Exploring a minibinder for a DUF424 family protein

The target is a DUF424 family protein from a Desulfurococcaceae archaeon.

Target sequence: MTSGRKIYVKIYNVEGEVLVAACDVELIGATLIDSTRRVKFYVDPLFFKGELRNPEELVEVLKKASGANLVGKNTVEIALSAGFIHEEAILLVDNVPIAFFTRA

Starting binder: QDDAAIFVKAVLRIVLKTYAEEDTFKFIFLITFPDEEGERNIVALIEVKRKKDGSYEIIDVRAYVVDDDGDLFSNDKDREKLLKILKQ

Predicted starting complex, target first:
């Protein structure tokens, strides 16, 4: 049983910025809905389905990133534990955490 | 009432609170915009500058569509829509 620790990680080089999209594997293609706030978030495979990485590899990628969009409990906890984001920088949609990391 | 506007403002509020000490920052996120055929997903990159009086200024906004190969392409119509949301 090995699938729970894998993270999709996709790296973009956009106009001089290194941008990272990362999500828990099981969330690919999911539509997350918070009906109370009327917030909807689609975990688009075209944006998020990159290469499979373990937690240490995700940390190394984030060290080089100018910004990131992080989706899912595993992905967000890795970034929190490594000190890239604060708990206040987490938006919950459908009880799934979504975090936004940026490097000043 | 606009679902996209609610999401964008929620993200902006979180990011501005999180990086309250920073003069300038950029962030990227996926947005769902409704249109006549349903919903469309775009990638937004927003650059913000914090002024000395505590207010902020949006100094750059980019909107991208992801093609079948996974490459990002600029989209001016979605960019203008995002700008309208951010200036409200």
């Amino acid at each position: 049983m090995t699938s729970g620790r894998k993270i999709y990680v996709k790296i973009y080089n956009v106009e001089g910025e290194v941008l990272v999209a990362a999500c828990d594997v099981e969330l690919i293609g999911a539509t997350l809905i918070d009906s109370t706030r009327r917030v909807k978030f689609y975990v688009d495979p075209l944006f998020f389905k990159g290469e499979l990485r373990n937690p240490e590899e995700l940390v190394e990628v984030l060290k080089k990133a100018s910004g990131a969009n992080l989706v899912g409990k595993n992905t967000v906890e890795i970034a929190l534990s490594a000190g890239f984001i604060h708990e206040e920088a987490i938006l919950l949609v459908d009880n799934v955490p979504i975090a936004f990391f940026t490097r000043a | 009432q606009d679902d996209a506007a609610i999401f964008v403002k929620a993200v902006l509020r979180i990011v501005l609170k999180t990086y309250a000490e920073e003069d300038t920052f950029k962030f990227i996120f996926l947005i769902t915009f409704p249109d006549e055929e349903g919903e469309r997903n775009i990638v937004a990159l927003i650059e913000v500058k914090r002024k000395k009086d505590g207010s902020y200024e949006i100094i750059d906004v980019r909107a991208y569509v992801v093609d079948d190969d996974g490459d990002l392409f600029s989209n001016d119509k979605d960019r203008e829509k995002l700008l309208k949301i951010l200036k409200q």

All structures and binding outcomes here are computed predictions, not laboratory measurements.

What happens with the binder replacements Y19->P and L72->A? Loop residue Y19 hydrogen-bonds to the backbone of target T102, and L72 rests against target Y12.

Result: The ranking is about level, so the start remains the working design. P19 meets target H86 and A72 meets target V14, perhaps offsetting the lost contacts.

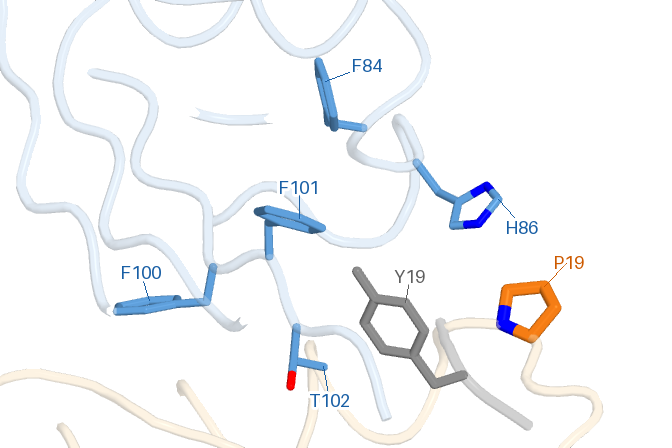
Y19->P near target H86 and T102, with the old side chain gray, the new orange and target residues blue. Here and below, any dashes link polar atoms that lie close in one sampled model; only those that persist from model to model count as bonds in the text.

How do E39->D, L45->N and L72->I fare? E39 forms a salt bridge with target K40, while L45 and L72 touch target L19 and Y12.

Result: The rank hardly moves, and none is kept. I72 still reaches Y12, but the shorter D39 loses the bridge and N45 only grazes target E17. Those lost contacts may matter little.

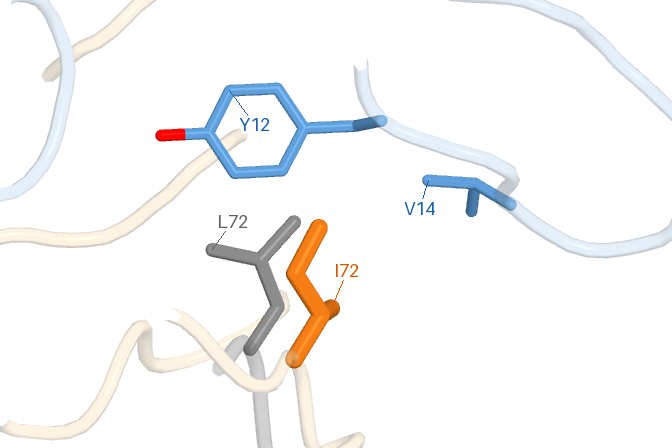
L72->I beside target Y12 and V14.

What about I6->N and F25->L? I6, in the first helix, brushes target R37 and V39; F25 lies against target T102.

Result: The variant ranks much the same and is set aside. N6 hydrogen-bonds to the backbone of target R38 while L25 slips away from T102, possibly an even trade.

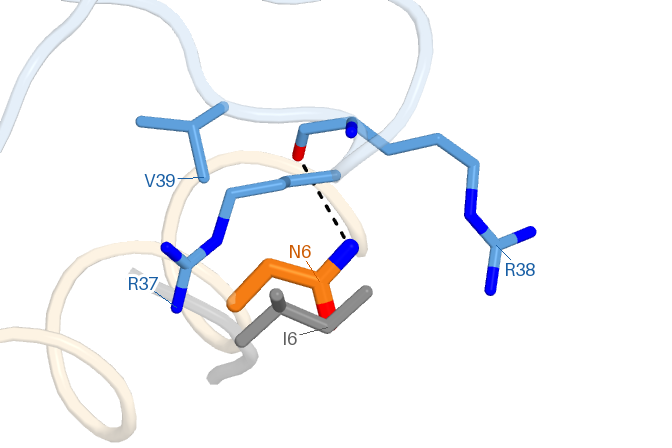
I6->N beside target R37, R38 and V39.

What follows from A10->L and I28->Y? A10 has no lasting partner, while I28, in the first strand, touches target L19, F47 and A68.

Result: The pair ranks better and enters the working design. Y28 keeps L19 and makes a backbone hydrogen bond to target N69, and L10 just reaches target V39. Larger side chains may fill the interface better, though neither is tested alone.

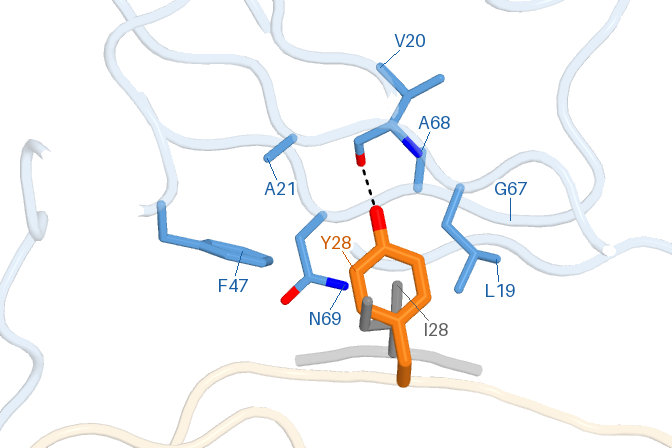
I28->Y near target L19, F47 and N69.

Suppose I6->N is paired with D3->Y? Both old residues only skim the target around R38.

Result: The design is more likely to bind, by the model, and both are kept. Y3 lies along target R38, V39 and K40, and N6 again bonds to the R38 backbone. An aromatic ring can cover the nonpolar stems of arginine and lysine, which may explain why this pairing helps where the earlier one did not.

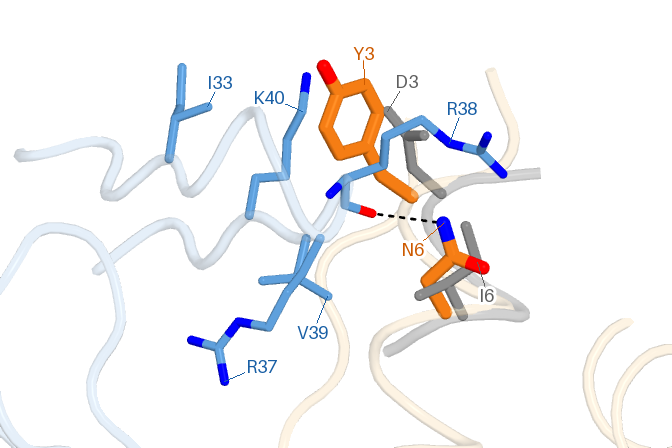
I6->N and D3->Y along target R38, V39 and K40.

What do T32->L and E80->K do? T32 touches target K40 and Y42 and hydrogen-bonds to the Y42 backbone; E80 has no stable target contact.

Result: The ranking holds steady, and neither is adopted. L32 keeps both neighbors without the hydrogen bond, suggesting that bond is dispensable. K80 also finds no partner.

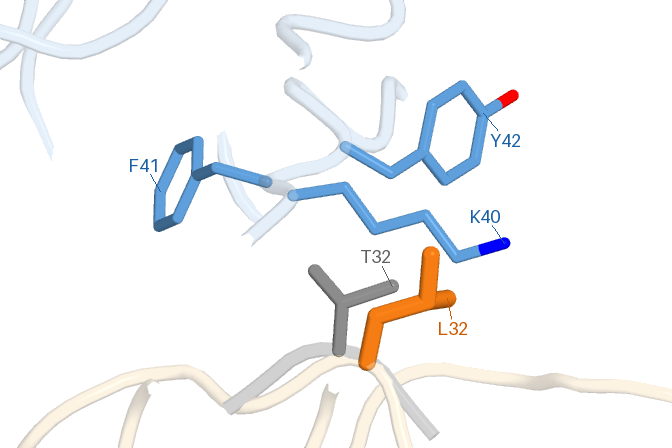
T32->L beside target K40 and Y42.

How does the binder take N6->Q, F7->E and L30->H? N6 bonds to target R38, F7 touches target V39, F41 and L91, and L30 sits among target F41, F47, F48 and N69.

Result: It ranks about the same, and the working design stands. Q6 loses the hydrogen bond and E7 most of the packing. H30 keeps its backbone bond to N69 and adds a hydrogen bond to target D44, which may compensate.

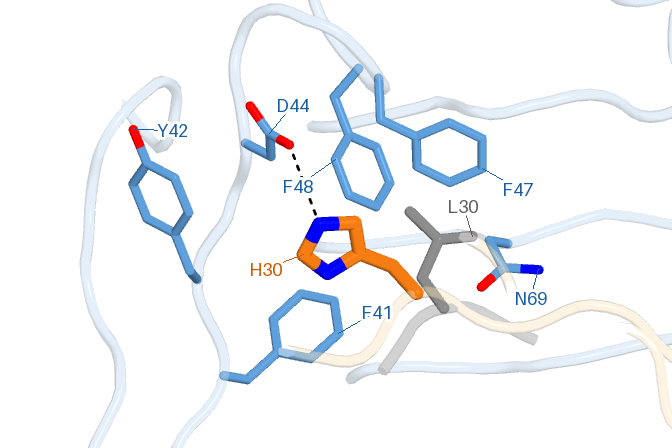
L30->H near target F41, D44 and F47.

What comes of L10->N, F29->L and D68->Y? L10 now touches target R37 and L91, F29 meets target F100, and loop residue D68 grazes target L46.

Result: The variant ranks far worse and is dropped. The model cannot place it reliably, so its contacts are unknown. Reduced hydrophobic cover of L91 and F100 is one possible cause.

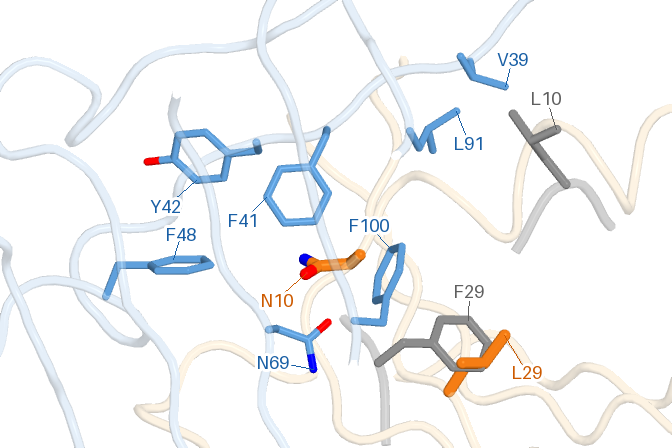
L10->N and F29->L near target L91 and F100, with the variant overlaid on the earlier pose.

And Y3->R, Y19->H and E22->Q? Y3 covers target R38 through K40, Y19 bonds to target T102, and E22 touches target A104.

Result: These underperform in silico and are discarded. R3 leaves R38, H19 loses the hydrogen bond, and Q22 loosens from A104. Adding positive charge beside R38 and K40 may be unfavorable.

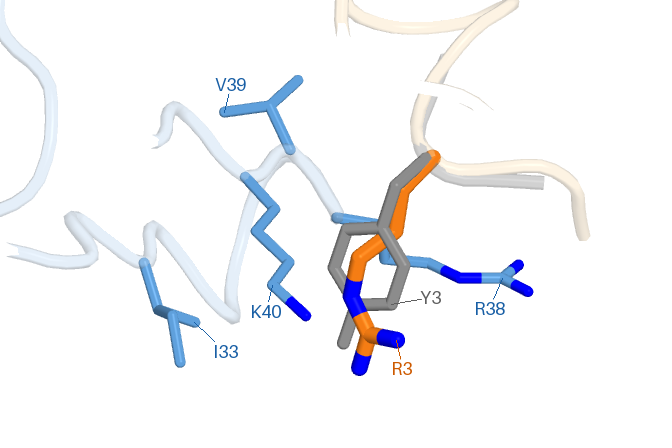
Y3->R beside target R38, V39 and K40.

What if T32->L comes with N41->S and D67->N? T32 contacts target K40 and Y42; N41, in the second strand, contacts target Y42, D44 and F47; D67 brushes target L46.

Result: This set outperforms the working design in silico and is carried forward. L32 retains its neighbors, S41 hydrogen-bonds to D44, and N67 still only brushes L46. Elsewhere, binder D2 pairs with target R38 and Y28 bonds to target E17. Since T32->L made little difference earlier, the other replacements or the combination may be responsible.

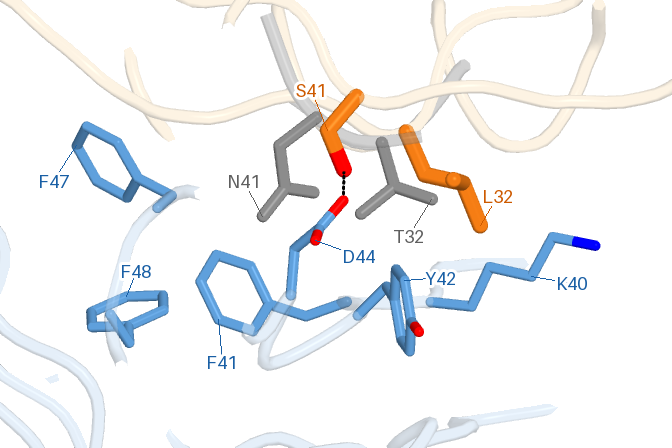
N41->S and T32->L near target K40, Y42 and D44.

Do I14->V and T24->V matter? I14 sits against target A89 and L91; T24 has no regular partner.

Result: The rank is essentially unchanged, and neither is kept. Binder V14 reaches the same residues, so a smaller hydrophobic group seems sufficient. V24 stays out of steady contact.

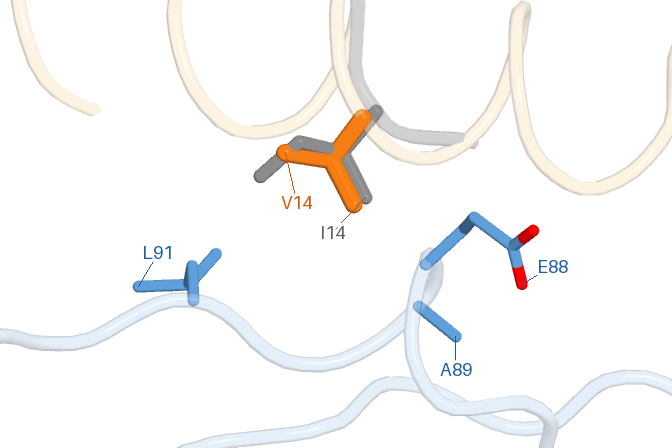
I14->V beside target A89 and L91.

What about T18->G, Y19->N and E22->A? The old residues meet target H86 and A89, T102, and A104, respectively.

Result: The variant ranks about level and is not adopted. All three contacts fade while binder V15 picks up target F100, suggesting that this helix end and loop contribute little.

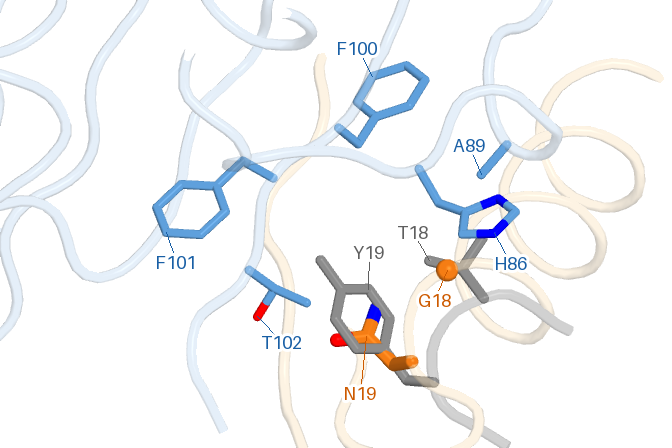
Y19->N and T18->G near target H86, A89 and T102.

How do F7->H, L10->Q and F27->L compare? F7 touches target V39, F41 and L91, L10 also meets L91, and F27 touches target T102.

Result: The design is less likely to bind, by the model, and is left behind. H7 and Q10 both lose L91, and L27 makes only glancing contacts. Since an earlier variant tolerated E7, the losses at 10 or 27 may matter more.

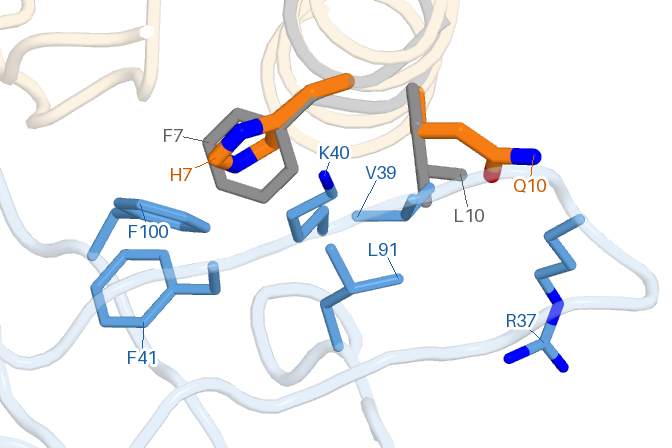
F7->H and L10->Q near target V39, F41 and L91.

What happens with D2->W, S41->N and G70->W? D2 pairs with target R38, S41 bonds to target D44, and G70 skims target K10, Y12 and L46.

Result: The variant ranks far lower and is dropped. W2 touches R38 without a salt bridge, N41 still bonds to D44, and W70 finds no lasting partner. Contacts explain little of so large a fall; tryptophan might strain a backbone suited to glycine.

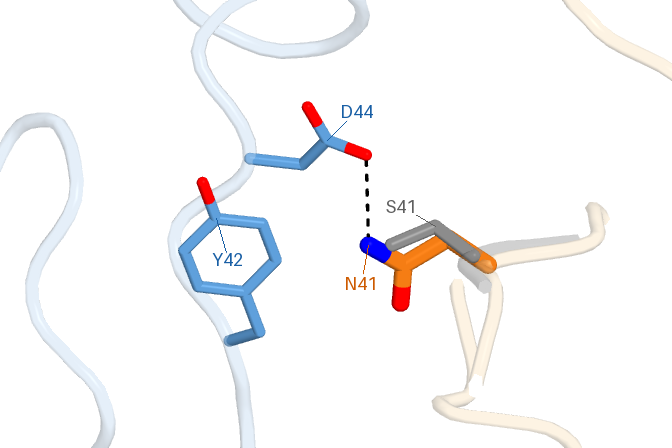
S41->N beside target Y42 and D44.

What do D2->E and Y64->W bring? D2 bridges to target R38, while Y64, in the third strand, touches target V14 and hydrogen-bonds to target E15.

Result: The pair ranks worse and is not kept. E2 preserves the bridge, but W64 loses E15 and binder L72 loses V14, pointing toward tyrosine's hydroxyl and size as useful.

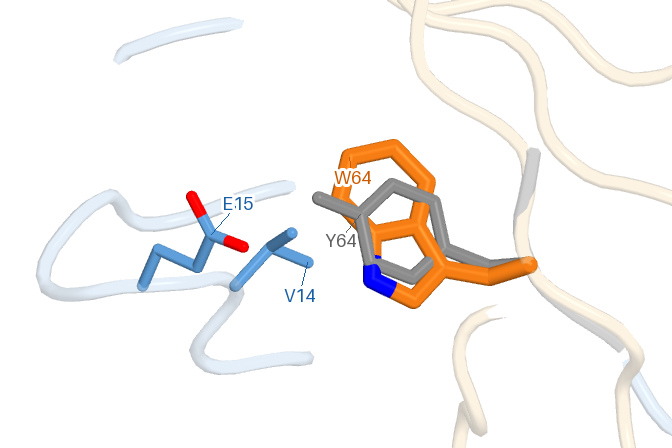
Y64->W beside target V14 and E15.

How about Y19->L and L32->Y? Y19 bonds to target T102, and L32 rests on target K40 and Y42.

Result: They underperform in silico, so the working design stays. Binder L19 loses contact, and Y32 keeps its neighbors, but binder E39 loses its bridge to K40. Other variants tolerate losing Y19 or that bridge, so the cause is unclear; the bulk of Y32 may contribute.

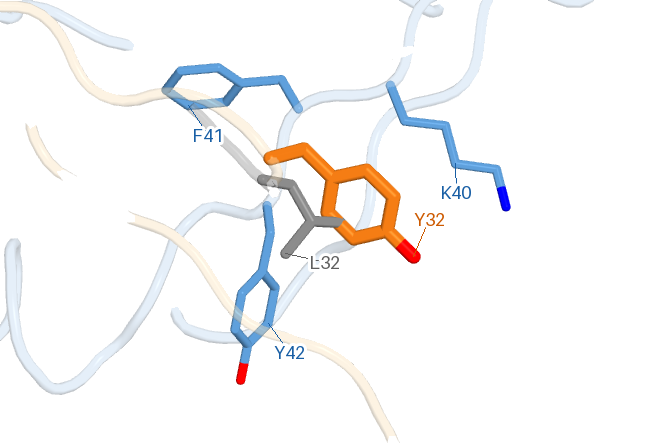
L32->Y beside target K40 and Y42.

What follows from F7->V, E22->M and V66->Y? F7 touches target V39, F41 and L91, E22 meets target A104, and V66 touches target L46 and F47.

Result: The set ranks lower and is discarded. V7 retains only V39, and M22 keeps A104. Y66 bonds to target D44 while binder S41 loses it, so the ring may displace an existing partner.

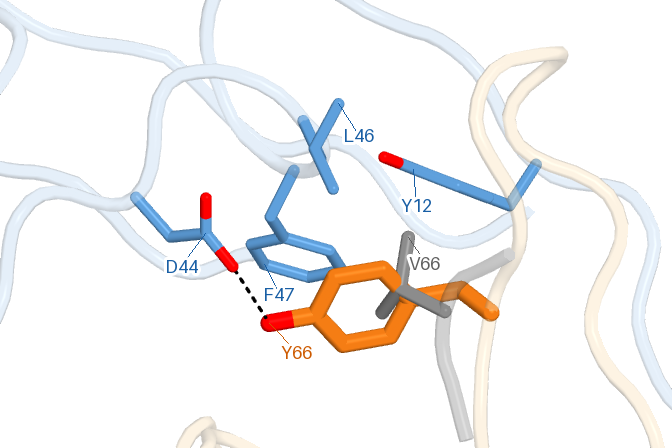
V66->Y near target D44, L46 and F47.

The best design carries D3->Y, I6->N, A10->L, I28->Y, T32->L, N41->S and D67->N. It ranks far better than the start, with a confidently predicted interface.

Final binder: QDYAANFVKLVLRIVLKTYAEEDTFKFYFLILFPDEEGERSIVALIEVKRKKDGSYEIIDVRAYVVNDDGDLFSNDKDREKLLKILKQ

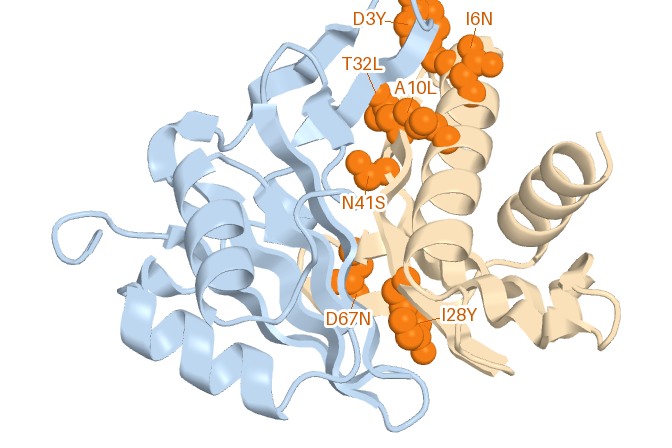
The final complex, with the target pale blue, the binder pale orange and changed side chains as orange spheres.

The predictions favor a binder that covers the target's hydrophobic surface with both helix and strand, though grouped replacements leave individual contributions uncertain. In the helix, they favor an acid at 2 for target R38, tyrosine at 3 along R38 through K40, and asparagine at 6 for the adjacent backbone. Hydrophobic residues at 7, 10, 11 and 14 cover target V39, F41, L91 and F100, with some latitude at 7 and 14.

In the first strand, binder K26, Y28 and L30 make backbone bonds to target T102 and N69, while F29 covers target F100 and L32 meets K40 and Y42. The model also favors designs with a small hydrogen-bond donor at 41 for target D44 and tyrosine at 64 for target E15. Binder positions 18 to 22 look more forgiving. The predictions argue against combinations that put positive charge at 3, polar groups at 10, aromatic bulk at 32 or 66, or tryptophan at 2, 64 or 70.